# Mutating a minibinder against a fungal zeta toxin domain protein

The starting design was a 65-residue minibinder with three helices, modelled against a zeta toxin domain-containing protein from Leotiomycetes incertae sedis.

Target sequence, possibly one domain of the protein: MAKNNITLPEALRTALQSSASDPRRVVLMTCGIAGAGKSTLSKTVVAQFPSFIRLSIDVYVYDKYAAYAKDYAPSNYESYQDEAEDALQIRLREILHSRENDVVLDFAFAFREMRDEYRRIIDEEGARAVLVYLPCDRATLWGRIQARENARLDADSAFKMTSERLDMYLGGFEAPMDEEQIVIRQPEVS

Starting binder: VRLSDLRVPDAELDEFVETFRGFFAESSPRESIQQLRAFLAERFPDDPEKAKHVYYRVWRAFVAQ

Predicted complex (target, then binder):
Amino acid sequence: MAKNNITLPEALRTALQSSASDPRRVVLMTCGIAGAGKSTLSKTVVAQFPSFIRLSIDVYVYDKYAAYAKDYAPSNYESYQDEAEDALQIRLREILHSRENDVVLDFAFAFREMRDEYRRIIDEEGARAVLVYLPCDRATLWGRIQARENARLDADSAFKMTSERLDMYLGGFEAPMDEEQIVIRQPEVS
Amino acid sequence: VRLSDLRVPDAELDEFVETFRGFFAESSPRESIQQLRAFLAERFPDDPEKAKHVYYRVWRAFVAQ
Repeated sequence: MAKNNITLPEALRTALQSSASDPRRVVLMTCGIAGAGKSTLSKTVVAQFPSFIRLSIDVYVYDKYAAYAKDYAPSNYESYQDEAEDALQIRLREILHSRENDVVLDFAFAFREMRDEYRRIIDEEGARAVLVYLPCDRATLWGRIQARENARLDADSAFKMTSERLDMYLGGFEAPMDEEQIVIRQPEVS
Repeated sequence: VRLSDLRVPDAELDEFVETFRGFFAESSPRESIQQLRAFLAERFPDDPEKAKHVYYRVWRAFVAQ
């Protein structure tokens, strides 16, 4: 059973608010491995902060190409993800240019270079980046995968997460170490 | 710079995915990732933005297989 509710720590709630002394729009960057709770967090933010627009690579791909391995071949997955990111980067700039809304980027942000690139984009548009990190160790992730085998409960449920795929995710993931961040630790649930 | 400007032809991306498969078959996941990063940095020595983006695409393509 997946958690549908993430409690937003006070530090995050404060960071997501604009003020008279800093009226810049806010871009929330979610960082975590598939199954760590990024989509639940992003949806919670949009529900509690009306100014936020959620941008999601998986939603873009689903809206345009429908279901992985059913409506499009697995071999097209990466190119559709790349297309989605390109389109959503343009959309992000459009939203920030209007100065009317905040954004939550429901992306994995697995690589330091990608996080730095988006910080640069956000700064160029005169907005303020907030990074939230959702750590989750292998044992917890694997337990969640095994518990939900017959139900697709997160944005990355388009294909079966095997032990090999999980090890690839973990081996390539660059956790934020010397970066300003807000950490949300999630206890294991059954 | 726009992500579309950092793309390589599909045939070249497929070549990189197969190169990575070779690394992955012979090394741990962590080591194979390091080998892929090094390979792409050498392939695009004057364009680190492209090397970074191509790395990301190869990684996503491989994980989806």

All structures and changes in binding described here came from computation, not from measurement.

The binder's third helix made most of the contacts. Its Arg57 and Arg60 formed salt bridges with an acidic target helix carrying Glu78, Asp82 and Glu85, which the binder's N-terminal loop also reached. Binder Tyr55, Tyr56, Trp59, Phe62 and Val63 covered a hydrophobic surface that included target Phe111, Met114, Met168 and Tyr169. The binder's first two helices added contacts around target Met168.

This design served as the first lead, and each trial was built on and compared with the current lead.

## Trial 1: Arg7Leu/Arg37Lys

With Arg7Leu/Arg37Lys, the modelled interaction became far weaker, and the starting design remained the lead. Binder Arg7, in the N-terminal loop, had formed a salt bridge with target Asp82, and Arg37, in the second helix, had paired with target Glu174.

The variant could not be placed reliably on the target, so its contacts were unknown. Leucine removes a charge and lysine shortens the reach of one, so either mutation could have contributed.

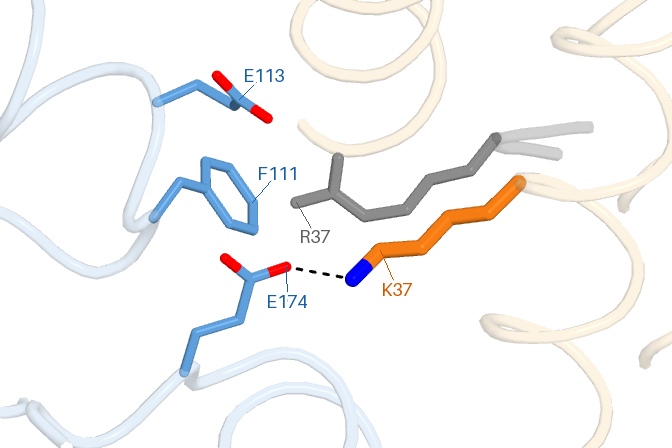
Arg37Lys, with the old side chain in gray, the new one in orange, and target Phe111, Glu113 and Glu174 in blue. Each close-up shows one of several predicted models, with close polar atoms joined by dashes; only those that persist from model to model count as bonds in the text.

## Trial 2: Arg60Gln

The Arg60Gln variant was predicted to bind much more weakly and was dropped. From the binder's third helix, Arg60 had lain against target Glu78 and Gln81 and formed salt bridges with Glu78, Asp82 and Glu85.

No dependable binding geometry emerged for the variant. Glutamine can form hydrogen bonds but is neutral, so the likely cost was the loss of a positive charge amid these carboxylates.

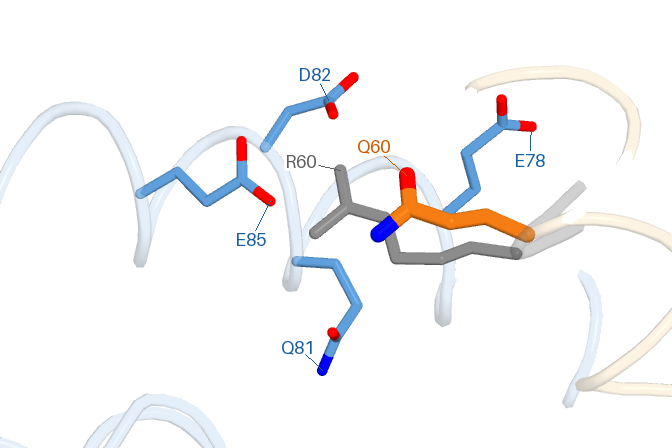
Arg60Gln beside target Glu78, Gln81, Asp82 and Glu85.

## Trial 3: Tyr55Phe

Tyr55Phe made the modelled interaction far stronger, and this variant became the current lead. Both the old and the new ring, in the third helix, rested on target Phe111. Elsewhere, binder Arg2 gained a salt bridge with target Asp86, and binder Pro29 met target Gly171.

Removing the hydroxyl may have suited a nonpolar setting, since burying a polar group without a partner is costly. The unchanged local contact did not itself explain so large a gain.

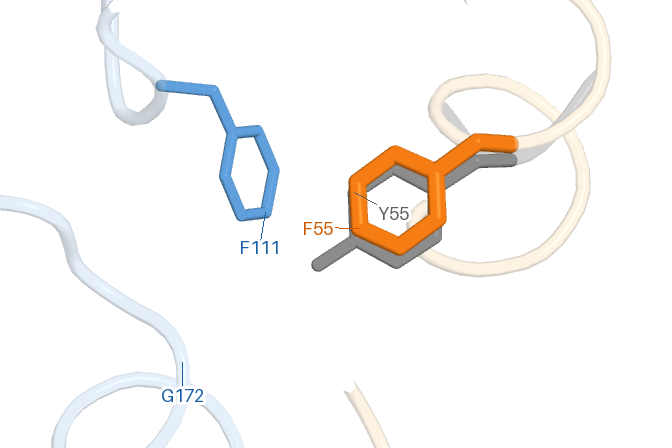
Tyr55Phe with target Phe111 and Gly172.

## Trial 4: Leu3Arg

Leu3Arg weakened the modelled interaction and was not kept. In the current lead, this loop leucine lay against target Glu85, Asp86 and Gln89, with a backbone hydrogen bond to Asp86. Arginine formed salt bridges with target Asp82, Glu85, Asp86 and Glu117, but neighbouring binder Arg2 lost its contacts with target Asp86 and Ile90.

The adjacent arginines may have competed for the same acidic patch. New salt bridges have to be weighed against the contacts they displace and the cost of stripping water from charges.

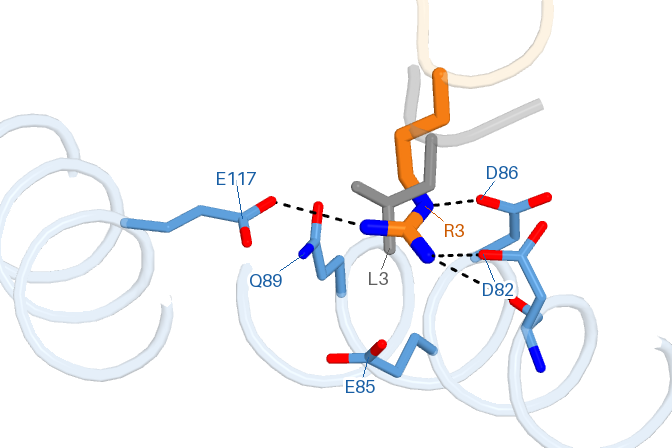
Leu3Arg among target Asp82, Glu85, Asp86, Gln89 and Glu117.

## Trial 5: Arg2Asn

After Arg2Asn, predicted binding was far weaker, so the current lead stood. Binder Arg2 had paired with target Asp86 and leaned on Ile90. Asparagine made no lasting contact with the target, and binder Leu3 lost its backbone hydrogen bond to Asp86. The short, neutral side chain probably could not hold this end of the loop against the acidic helix.

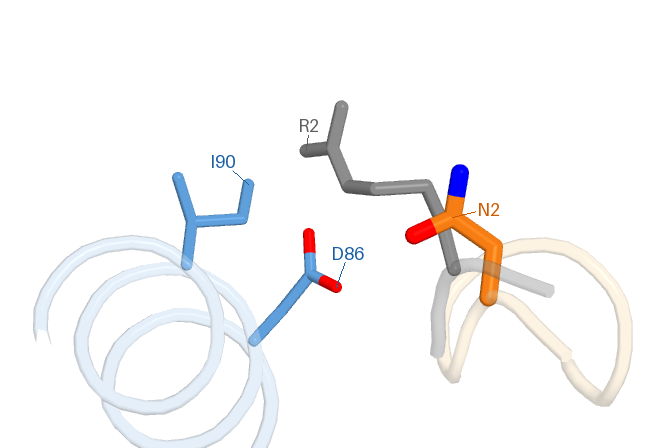
Arg2Asn with target Asp86 and Ile90.

## Trial 6: Leu3Arg/Arg30Lys

The Leu3Arg/Arg30Lys variant was predicted to bind far more weakly and was set aside. Binder Arg3 again engaged the target's acidic residues, and Arg2 again lost target Asp86 and Ile90, although binder Arg7 gained a salt bridge with Asp86. In the second helix, Arg30 had grazed target Gly171 and Phe173, whereas lysine brushed only Gly171.

The pair fared worse than Leu3Arg alone, suggesting an added cost from Arg30Lys that such marginal contacts did not readily explain.

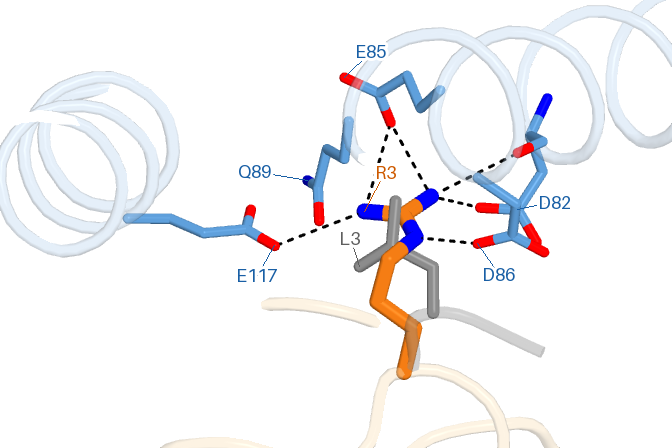
Leu3Arg in the paired variant, with target Asp82, Glu85, Asp86, Gln89 and Glu117.

## Trial 7: Arg2Phe

Arg2Phe left the modelled interaction much weaker, and arginine stayed. Phenylalanine preserved the loop's contact with target Ile90 but could not form the salt bridge with Asp86. Together with the asparagine result, this suggested that neither polarity nor hydrophobic bulk sufficed, and that the position favored a long, positively charged side chain.

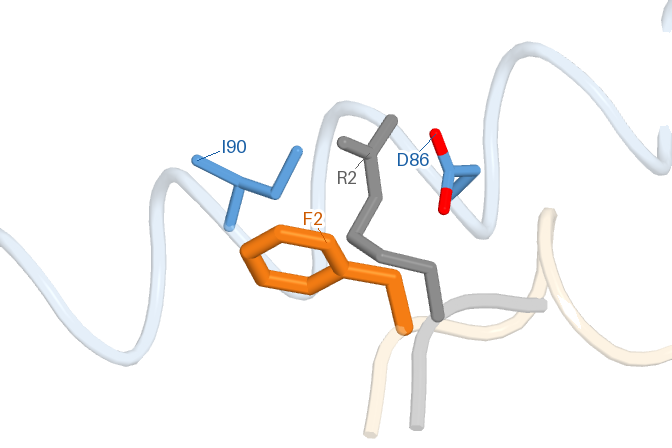
Arg2Phe beside target Asp86 and Ile90.

## Trial 8: Trp59Phe

With Trp59Phe, the binder was predicted to bind more weakly, leaving the current lead unchanged. From the third helix, both side chains contacted target Phe111, Met168 and Tyr169. The smaller ring may have filled this hydrophobic site less completely, though the identical partners offered no direct explanation.

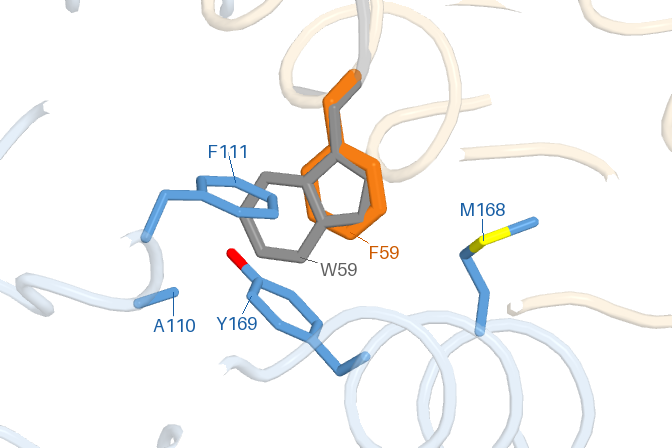
Trp59Phe with target Ala110, Phe111, Met168 and Tyr169.

## Trial 9: Lys52Phe/Trp59Phe

Lys52Phe/Trp59Phe strengthened the modelled interaction, and both mutations joined Tyr55Phe in the current lead. Binder Lys52, in the third helix, had touched only target Glu113, while phenylalanine also reached Phe111 and Met114. Position 59 kept its partners.

Because Trp59Phe alone had been unfavorable, the gain pointed to Lys52Phe, at least in this combination, probably through wider coverage of the hydrophobic surface.

Other contacts shifted too. Binder Pro29 gained target Asp167, and binder Ile33 gained Gly171. In the binder's loop, Arg7 took over target Asp86 from Arg2, Arg2 left target Ile90, and Leu3 left target Glu85. A design could thus improve even without the Arg2 contacts.

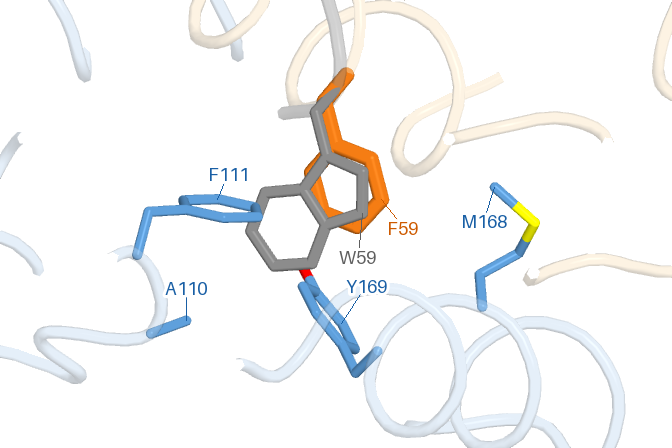
Trp59Phe in the paired variant, with target Ala110, Phe111, Met168 and Tyr169.

## Trial 10: Phe24Glu/Phe52Val

Phe24Glu/Phe52Val gave a weaker modelled interaction, and neither mutation was carried forward. In the first helix, glutamate still contacted target Met168, as Phe24 had. Val52 kept target Glu113 but lost Phe111 and Met114. Among other shifts, binder Tyr56 and Ala64 lost hydrogen bonds to target Glu85 and Arg165, respectively.

The result fitted a preference for a large ring at position 52, but the effects of the two mutations could not be separated.

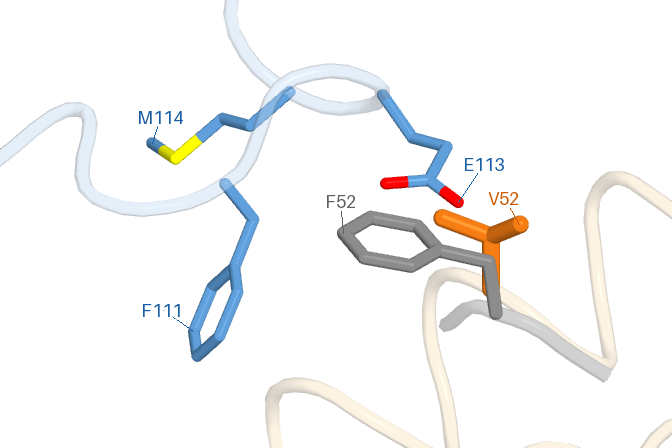
Phe52Val with target Phe111, Glu113 and Met114.

## Trial 11: Pro29Leu

Pro29Leu left predicted binding about the same, and proline was retained. Early in the second helix, it had touched target Asp167 and Met168, whereas leucine touched Met168 and Gly171. Binder Phe59 gained target Gly172, but binder Phe20 lost Met168 and binder Ile33 lost Gly171 and Gly172. The larger side chain seemed to redistribute the packing without improving it.

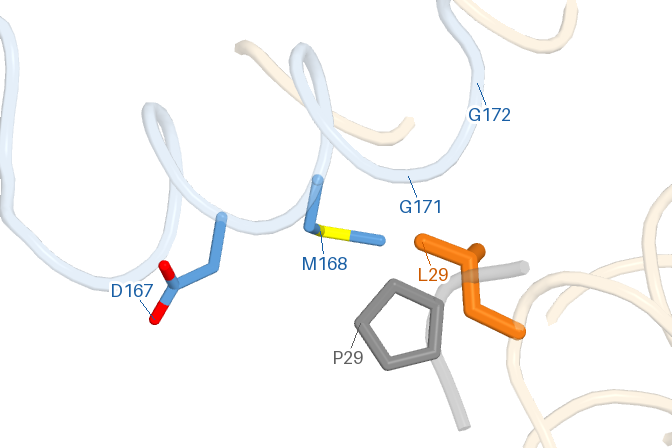
Pro29Leu near target Asp167, Met168, Gly171 and Gly172.

## Trial 12: Arg57Lys

The Arg57Lys variant was predicted to bind about as tightly as the current lead and did not replace it. Lysine preserved the salt bridges from the third helix to target Glu78 and Asp82, losing only the packing against Asp82. Positive charge appeared to matter more here than the shape of the group carrying it.

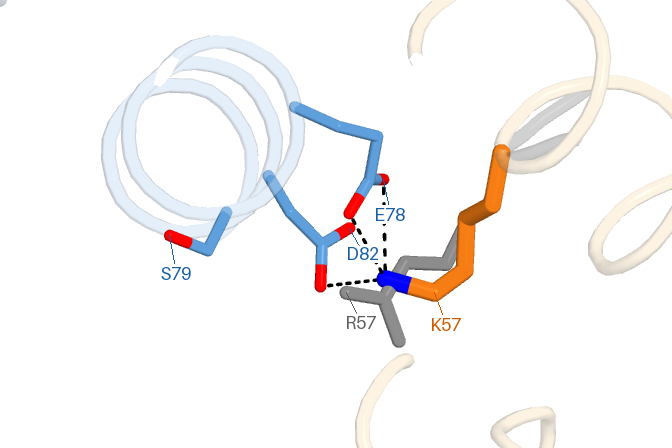
Arg57Lys with target Glu78, Ser79 and Asp82.

## Trial 13: Phe59Tyr/Phe62Val

With Phe59Tyr/Phe62Val, the modelled interaction was essentially unchanged, and the current lead was kept. Tyr59 still lay against target Phe111 and Tyr169, and a hydrogen bond to the backbone of Met168 replaced packing on that residue. One helical turn along, valine only skimmed target Met168, where Phe62 had rested. A gain may have offset a loss, or both mutations may have mattered little.

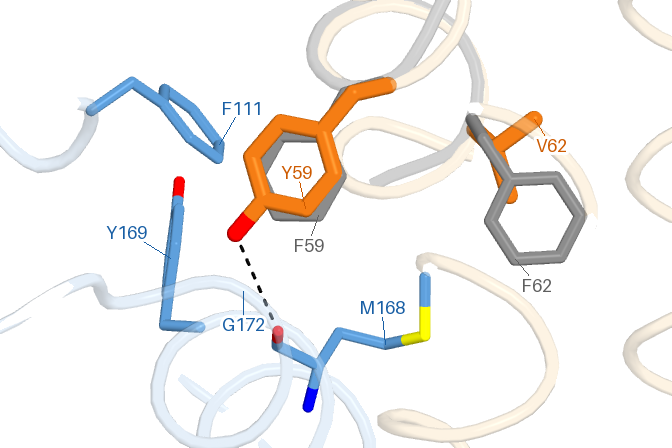
Phe59Tyr/Phe62Val with target Phe111, Met168, Tyr169 and Gly172.

## Trial 14: Tyr56Arg

Tyr56Arg produced a binder predicted to bind more tightly, which became the current lead. In the third helix, Tyr56 had hydrogen-bonded to target Glu85 and lain against it, Phe111 and Met114. Arginine kept the contacts with Phe111 and Met114 and formed a salt bridge with Glu85.

Arginine probably suited this border between hydrophobic and acidic surfaces because its aliphatic stem can pack while its tip pairs with a carboxylate.

Binder Arg2 also regained target Asp86 and Ile90, and binder Leu3 returned to Glu85. In exchange, binder Arg7, His53 and Phe59 lost contacts with target Asp86, Glu117 and Phe111, respectively.

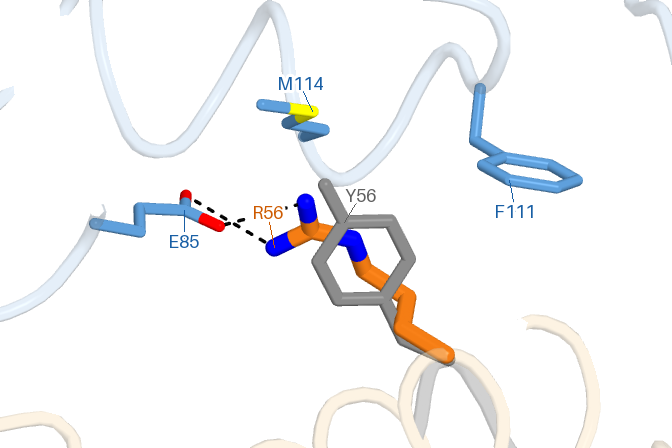
Tyr56Arg with target Glu85, Phe111 and Met114.

## Trial 15: Arg56Met/Phe62Arg

Arg56Met/Phe62Arg made the modelled interaction far weaker, and the pair was discarded. Binder Arg56 had spanned target Glu85, Phe111 and Met114, while binder Phe62 had covered Met168.

The variant's placement was too uncertain to assign contacts. Methionine cannot form the salt bridge, and arginine at position 62 would bring a charge toward a nonpolar side chain, so either or both could have been responsible.

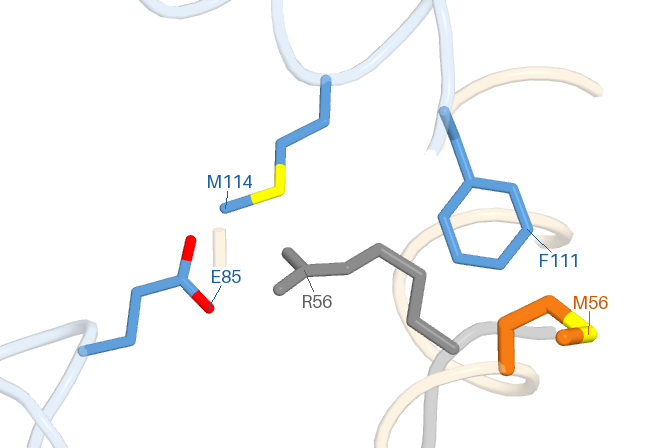
Arg56Met, with the variant overlaid on the earlier design's pose, beside target Glu85, Phe111 and Met114.

## Trial 16: Phe24Asp

Phe24Asp made little difference to predicted binding and was not adopted. Phenylalanine had reached from the first helix onto target Met168, which aspartate scarcely touched. Binder Ile33 picked up contact with Met168, while binder Val63 lost target Phe159. The ring at position 24 seemed dispensable, perhaps because other binder residues also covered the methionine.

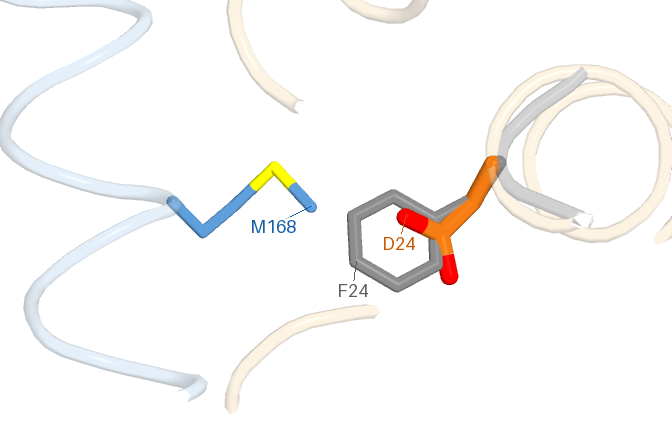
Phe24Asp beside target Met168.

## The final design

The best design overall was the lead from trial 14, carrying Lys52Phe/Tyr55Phe/Tyr56Arg/Trp59Phe. It was predicted to bind far more tightly than the starting design, and its interface was modelled with confidence.

Final binder: VRLSDLRVPDAELDEFVETFRGFFAESSPRESIQQLRAFLAERFPDDPEKAFHVFRRVFRAFVAQ

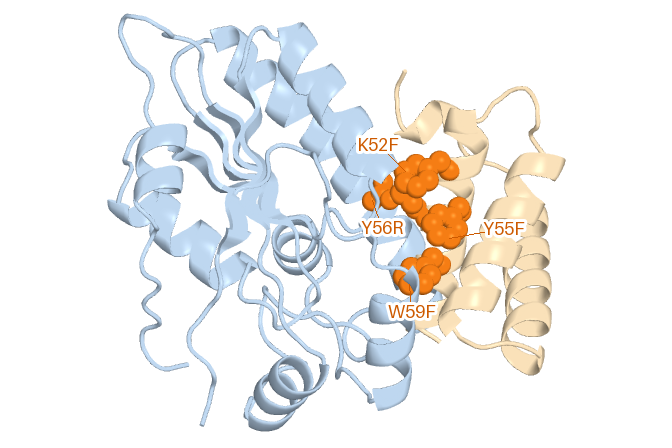
The whole final complex, with the target in pale blue, the binder in pale orange, and side chains that differ from the start as orange spheres.

## What this target wants from a binder

The predictions favored a third helix that matched both the hydrophobic and the acidic surfaces of the target. Around target Phe111 and Met114, this meant phenylalanine at binder positions 52 and 55, with arginine at 56 reaching across to target Glu85. Only aromatic residues were tried at position 59, where tryptophan outperformed phenylalanine in the direct comparison, although phenylalanine was carried forward with Lys52Phe.

Along the target's acidic helix, the predictions favored arginine at binder positions 2 and 60, either arginine or lysine at 57, and leucine over arginine at 3. Binder positions 24 and 29, near target Met168, were more forgiving.

The changes to avoid, by these predictions, were removing the charge at position 2 or 60 and crowding another arginine beside Arg2. Arg7Leu/Arg37Lys, Phe24Glu/Phe52Val and Arg56Met/Phe62Arg were also disfavored, though only tested as pairs.